Mutating a nanobody against peptidylprolyl isomerase

The target was a peptidylprolyl isomerase from placental mammals.

Target sequence: MGVQVETISPGDGRTFPKRGQTCVVHYTGMLEDGKKFDSSRDRNKPFKFMLGKQEVIRGWEEGVAQMSVGQRAKLTISPDYAYGATGHPGIIPPNATLVFDVELLKLE

Starting nanobody, numbered sequentially rather than by an antibody scheme: QLQLVESGGGLVQAGGSMRLSCAASGTIIFWPMGWHRQAPGKQRELVAKIVYGSTTYDDSVKGRFTISRDNTKNTVYLQMNSLKVEDTAVYYCAAQSPVDRRGDYWGQGTQVTVSS

Every structure and outcome here was computed rather than measured, with each mutation judged by how a structure prediction model rated the interface.

The first mutant combined Arg101Tyr and Arg102Lys in the binder's CDR3 loop, and it scored far below the starting design. Arg101 had rested against the target's Glu55, Val56 and Ile57, with a backbone-to-backbone hydrogen bond to Glu55. Arg102 had formed a salt bridge with that glutamate and a hydrogen bond to the backbone of target Lys48. Lysine keeps the charge but lacks arginine's broad hydrogen-bonding tip. The mutant could not be placed reliably on the target, however, and neither mutation could be singled out.

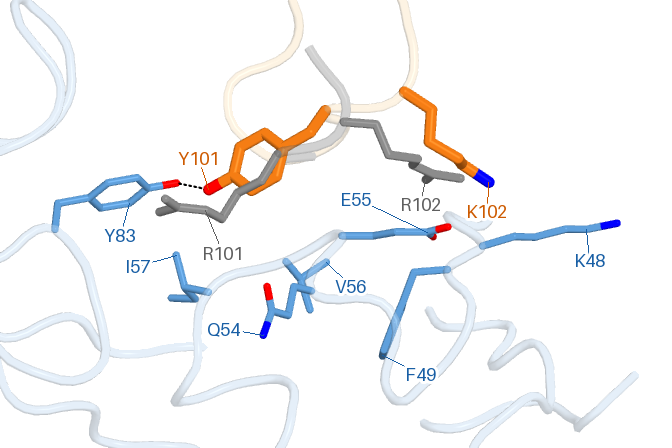
Arg101Tyr and Arg102Lys, with old side chains in gray, new ones in orange, and target residues including Lys48, Glu55 and Val56 in blue. Here and below, any dashes link polar atoms that lie close in one sampled model; some don't hold up in repeat predictions, and the text doesn't count them.

Phe30Trp in CDR1, paired with Asp100Glu in CDR3, sharply reduced predicted binding. Phe30 had lain against the target's Lys36 and Phe37, and Asp100 against its Phe47. Both mutations preserve the chemistry while enlarging the side chain, so crowding was a possible cause, though there was no dependable structure to confirm it.

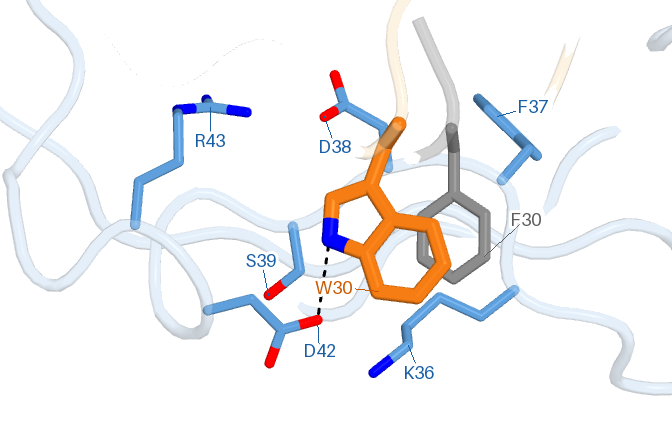
Phe30Trp beside target residues Lys36, Phe37 and Asp38.

Arg101Phe, made alone, scored below the starting design, which remained the incumbent, or best design so far. The binding arrangement became uncertain. A rigid aromatic ring may have fitted less well along the target's Glu55, Val56 and Ile57 than the flexible arginine had.

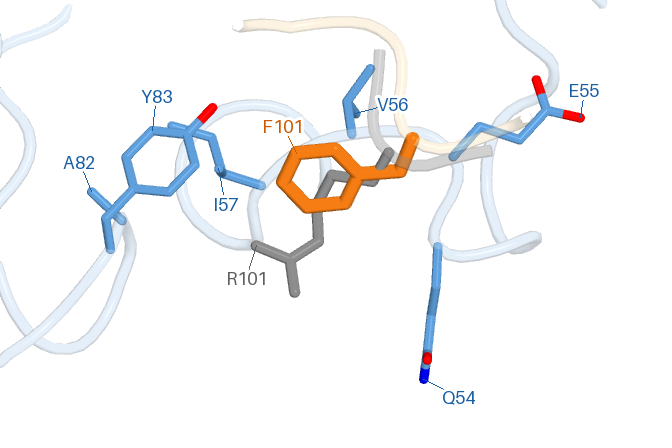
Arg101Phe with the target's Glu55, Val56, Ile57 and Tyr83.

Ser97Gly, also in CDR3, was expected to hurt binding. The serine had only grazed target His88, so lost contact hardly explained why the mutant found no settled position. Glycine allows extra backbone freedom and may have loosened the loop just ahead of its main contact residues.

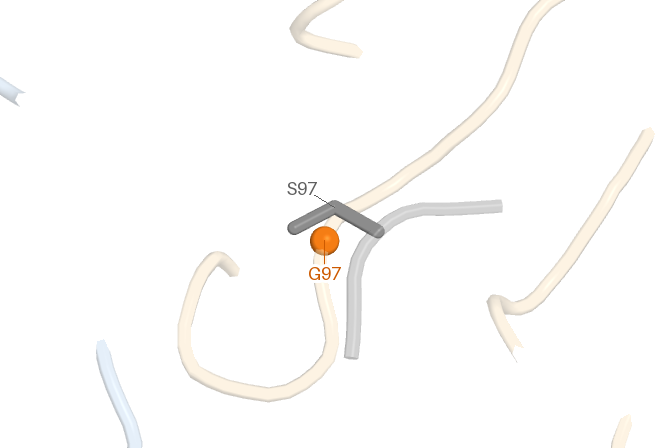
Ser97Gly, with no target residue close enough to be drawn.

With Pro98Val in CDR3, predicted binding was essentially unchanged. Valine kept proline's contacts with target Phe37 and Ile91 and its backbone hydrogen bond to Tyr83, while trading packing against Asp38 for Tyr83 and Ile92. The nanobody also shifted. Its Phe30 moved from the target's Lys36 and Phe37 to Asp42, its Gln1 stopped leaning on target Phe47, and its Lys49 reached target Pro89 and Gly90. Either compact nonpolar side chain apparently suited this largely hydrophobic patch, and the incumbent kept its proline.

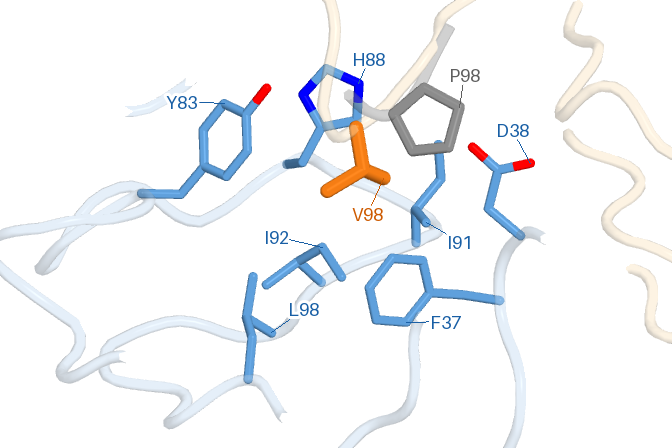
Pro98Val among target residues Phe37, Tyr83, Ile91 and Ile92.

The CDR3 pair Gln96Trp and Ser97Thr scored below the incumbent. Both original residues had made only glancing contact with target His88, and the mutant had no convincing placement. A bulky ring next to a branched side chain might have distorted the loop, but the contacts offered no clear explanation.

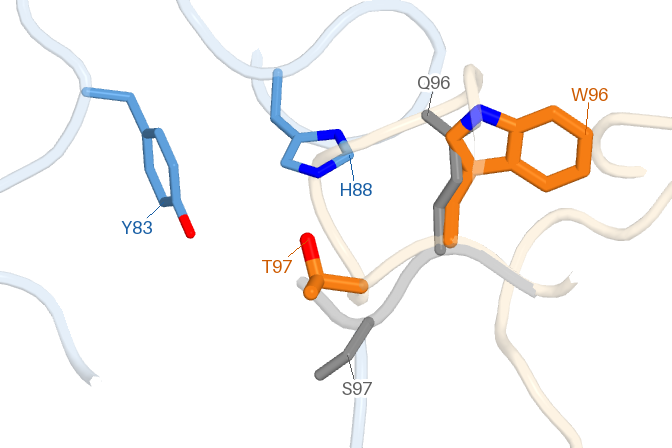
Gln96Trp and Ser97Thr laid onto the incumbent's pose, with target Tyr83 and His88.

Predicted binding was greatly reduced when Ser97Asn was combined with Asp100Leu. Ser97 had brushed the target's His88, and Asp100 had sat against its Phe47. Leucine might seem a natural partner for that aromatic ring, yet no trustworthy complex emerged. Both original residues are small polar ones of the kind that often support turns, so either mutation could have upset the loop.

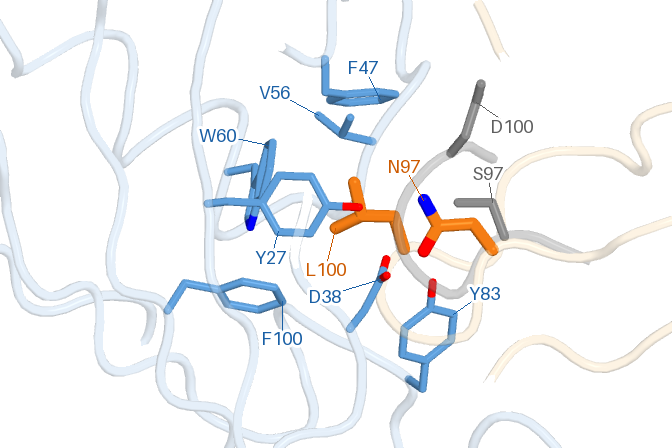
Ser97Asn and Asp100Leu superimposed on the incumbent's pose, near target Tyr27, Asp38 and Phe47.

A mutant carrying Trp31Tyr in CDR1 and Tyr52Gly in CDR2 scored below the incumbent. Trp31 had both pressed against and hydrogen-bonded to target Asp38, while Tyr52 had covered target Gly90. Tyrosine can also donate a hydrogen bond, but from a different position than tryptophan. With the mutant's placement unresolved, the cost could not be divided between the two sites.

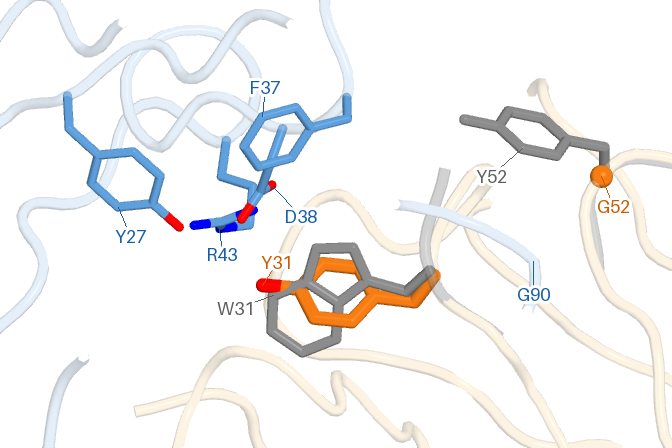
Trp31Tyr and Tyr52Gly laid onto the incumbent's pose, with target Asp38, Arg43 and Gly90.

Together, Val99Ala and Arg101Val were expected to hurt binding badly. Val99 had nestled among three aromatic target residues, Tyr27, Phe47 and Phe100, and alanine would probably leave that space underfilled. Valine at 101 also offered less reach along the target's Glu55 to Ile57 stretch. Both explanations remained tentative, as the mutant gave no reliable complex.

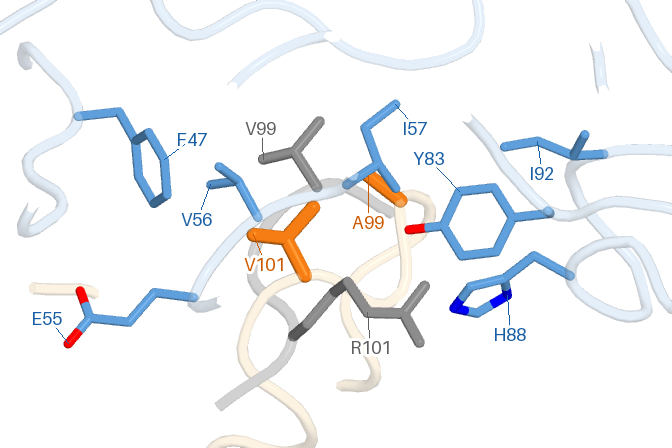
Val99Ala and Arg101Val overlaid on the incumbent's pose, with target Phe47, Glu55, Val56 and Ile57.

Gly26Ser in CDR1 with Arg102Ala scored far below the incumbent. Gly26 had scarcely met target Arg43, whereas Arg102 had tied into both Glu55 and the Lys48 backbone of the target. Alanine's side chain can make neither bond, so it was the likelier reason the nanobody lost its defined position, although the pair did not isolate it.

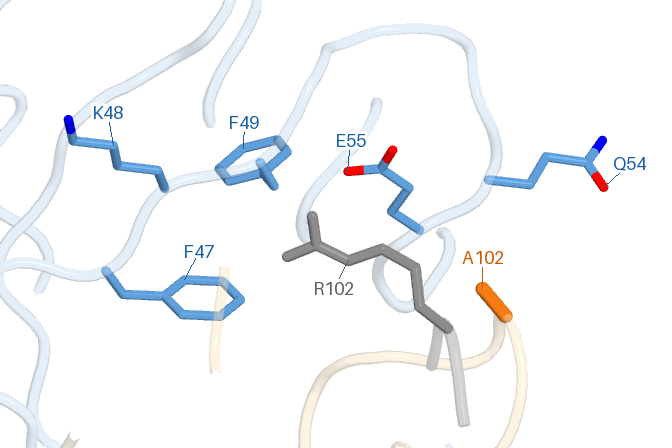
Arg102Ala beside the target's Phe47, Lys48 and Glu55.

Arg102His on its own strongly reduced predicted binding. Histidine is shorter than arginine and mostly uncharged at neutral pH, making it a poor substitute for bridging target Glu55 and Lys48. The new contacts could not be established, but this single mutation pointed to Arg102 as an anchor of the modelled interface.

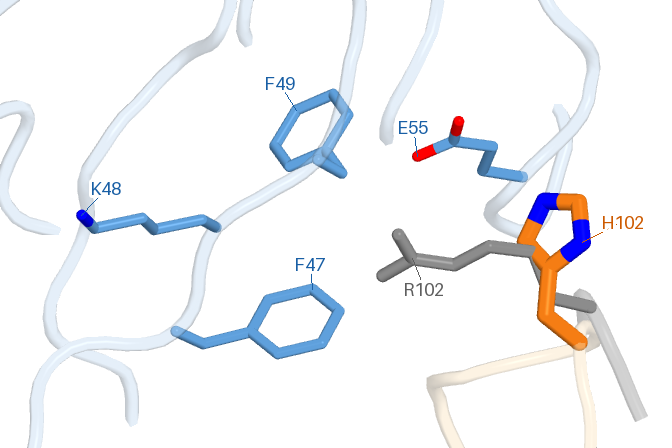
Arg102His with target residues Phe47, Lys48, Phe49 and Glu55.

Tyr52Gly paired with Arg101Leu scored above the incumbent, and both mutations were carried forward. Gly52 gave up the contact with target Gly90. Leu101 retained the backbone hydrogen bond to target Glu55 and the packing along Glu55, Val56 and Ile57, and it added target Tyr83. A medium-sized aliphatic side chain plausibly suited this mostly nonpolar surface better than charged arginine or rigid phenylalanine. Neither mutation was tested alone, so the credit belonged to the pair.

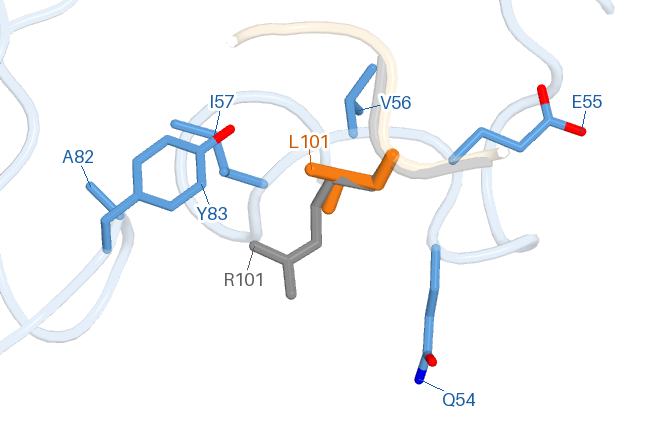
Arg101Leu alongside the target's Glu55, Val56, Ile57 and Tyr83.

On the new incumbent, Leu101Asp with Arg102Glu was expected to hurt binding severely. Aspartate put a charge where leucine had met target Val56, Ile57 and Tyr83, and glutamate reversed the charge that had paired with target Glu55. No credible complex was predicted, consistent with two acidic side chains being repelled by a third.

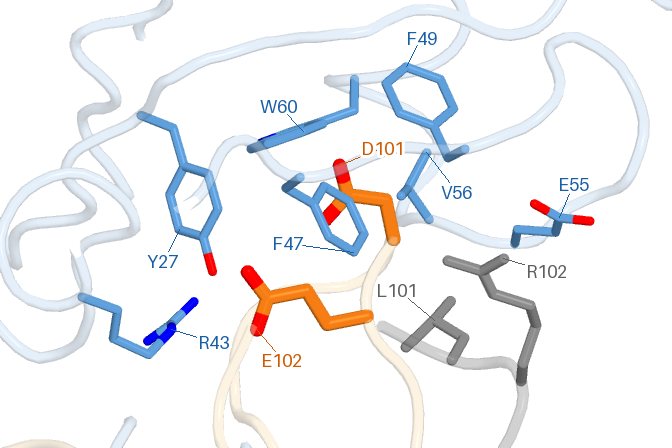
Leu101Asp and Arg102Glu laid onto the incumbent's pose, with target Phe47, Glu55 and Val56.

Ser97Asn with Leu101Arg scored far below the incumbent. The mutant replaced a serine lying lightly against target Asp38 and His88, along with the leucine that had reached target Tyr83, and its placement was uncertain. Arginine at 101 had been compatible with the starting complex, and Ser97Asn had now appeared in two large losses. That cast suspicion on the asparagine without proving it responsible.

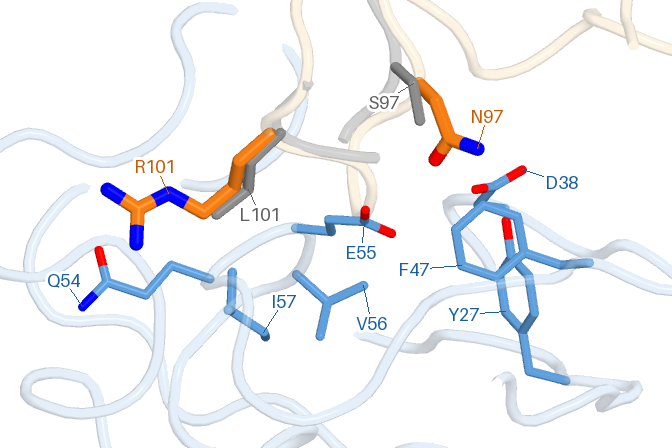
Ser97Asn and Leu101Arg with target residues including Asp38, Glu55 and Ile57.

Ile29Thr and Phe30Asn, neighbors in CDR1, improved predicted binding and joined the incumbent. Ile29 had made no consistent target contact, and Phe30 by this stage only skimmed target Ile91. Their replacements also touched lightly, Thr29 at target Phe37 and Asn30 at target Gly90 and Ile91. Nearby, the binder's Thr27 gained a backbone hydrogen bond to target Arg43. Swapping two underused hydrophobic side chains for smaller polar ones may have let the loop settle more favorably.

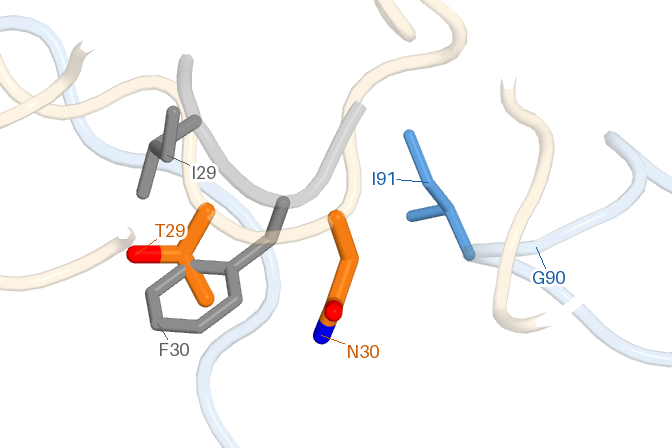
Ile29Thr and Phe30Asn with the target's Gly90 and Ile91.

Asn30Asp and Pro32Arg, in the same loop, reduced predicted binding by a wide margin. Asp30 kept the same faint contacts, but Arg32 merely brushed target Pro89, where proline had fitted against His88 and Ile91. The binder's Thr27 lost its hydrogen bond to target Arg43, and its Trp31 lost both the hydrogen bond to target Asp38 and the packing against Arg43. A long, charged residue replacing compact proline may have displaced CDR1, though the new aspartate could have contributed.

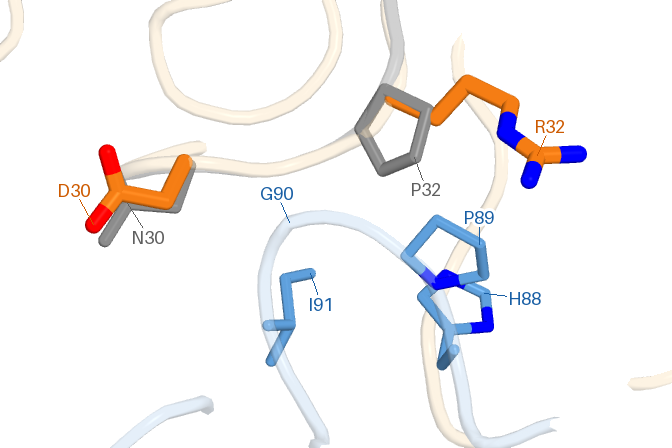
Asn30Asp and Pro32Arg beside the target loop from His88 to Ile91.

Val51Thr in CDR2 scored about level with the incumbent and was not kept. Valine had rested on target Pro89, and the similarly shaped threonine sat on neighboring Gly90. The binder's Thr27 picked up a hydrogen bond to the target's Asp42 backbone and packing against Arg43, but these extra contacts brought no evident advantage.

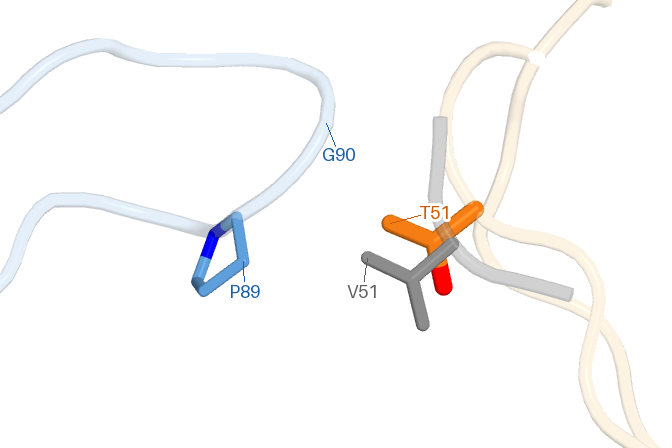
Val51Thr next to target Pro89 and Gly90.

Ser97Met was expected to hurt binding. In the incumbent, Ser97 made a backbone hydrogen bond to target His88, whereas methionine reached to target Arg43 and Phe47 instead. The binder's Thr27 and Trp31 lost their hold on that arginine, and Trp31 exchanged its hydrogen bond to target Asp38 for one to the Phe37 backbone. The longer side chain seemed to gain its contacts at the expense of CDR1.

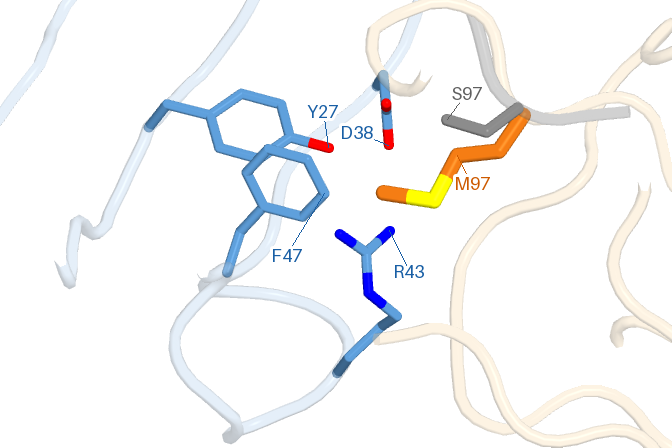
Ser97Met among the target's Tyr27, Asp38, Arg43 and Phe47.

Asp104Pro, near the end of CDR3, scored above the incumbent and was retained. Neither residue made sustained contact with the target, so the contacts did not explain the gain. Proline restricts the backbone and may have steadied the loop, or removing a negative charge may have helped.

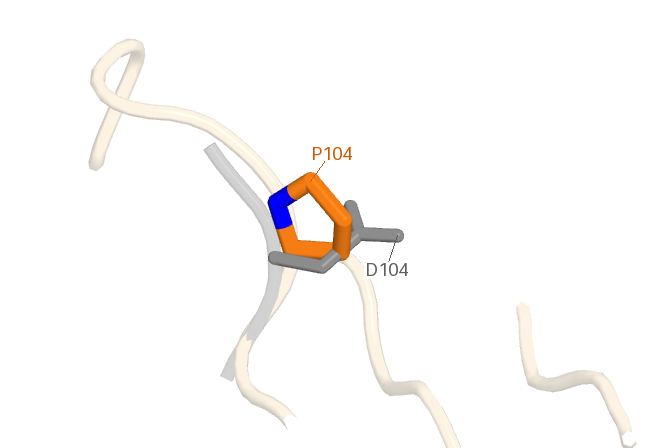
Asp104Pro, with no target residue near enough to appear.

The best design overall carried Ile29Thr, Phe30Asn, Tyr52Gly, Arg101Leu and Asp104Pro. It scored far above the starting nanobody, and its interface was predicted with moderate confidence.

Final sequence: QLQLVESGGGLVQAGGSMRLSCAASGTITNWPMGWHRQAPGKQRELVAKIVGGSTTYDDSVKGRFTISRDNTKNTVYLQMNSLKVEDTAVYYCAAQSPVDLRGPYWGQGTQVTVSS

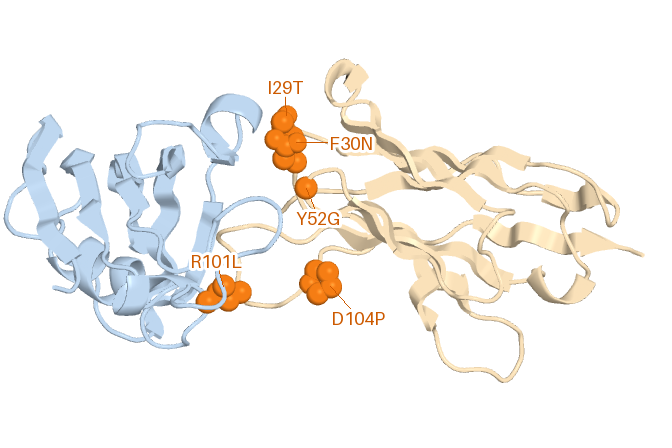
The whole final complex, with the target in pale blue, the binder in pale orange and the side chains that differ from the start as orange spheres.

Against this target, the predictions favored a CDR3 with compact nonpolar side chains and a well-placed positive charge. Proline or valine at binder position 98 met target Phe37 and Ile91, with a backbone hydrogen bond to Tyr83. Val99 sat among the target's Tyr27, Phe47 and Phe100, with the binder's Asp100 also against Phe47. Leucine at 101, adopted alongside Gly52, covered target Val56, Ile57 and Tyr83 while its backbone bonded to Glu55. Arginine at 102 linked target Glu55 and Lys48.

Around that core, the best design had Trp31 on target Asp38 and Arg43, Thr27 bonded to the same arginine, Pro32 against target His88 and Ile91, and Gln1 at target Phe47 and Lys48. The predictions also favored small polar residues at binder positions 29 and 30, serine at 97 and proline at 104, despite their light or absent contacts. They argued directly against glycine or methionine at 97, phenylalanine at 101 and histidine at 102. Less certainly, because the evidence came from paired mutations, they discouraged shrinking Val99, replacing Trp31, Pro32 or Asp100, and placing acidic side chains opposite the target's Glu55.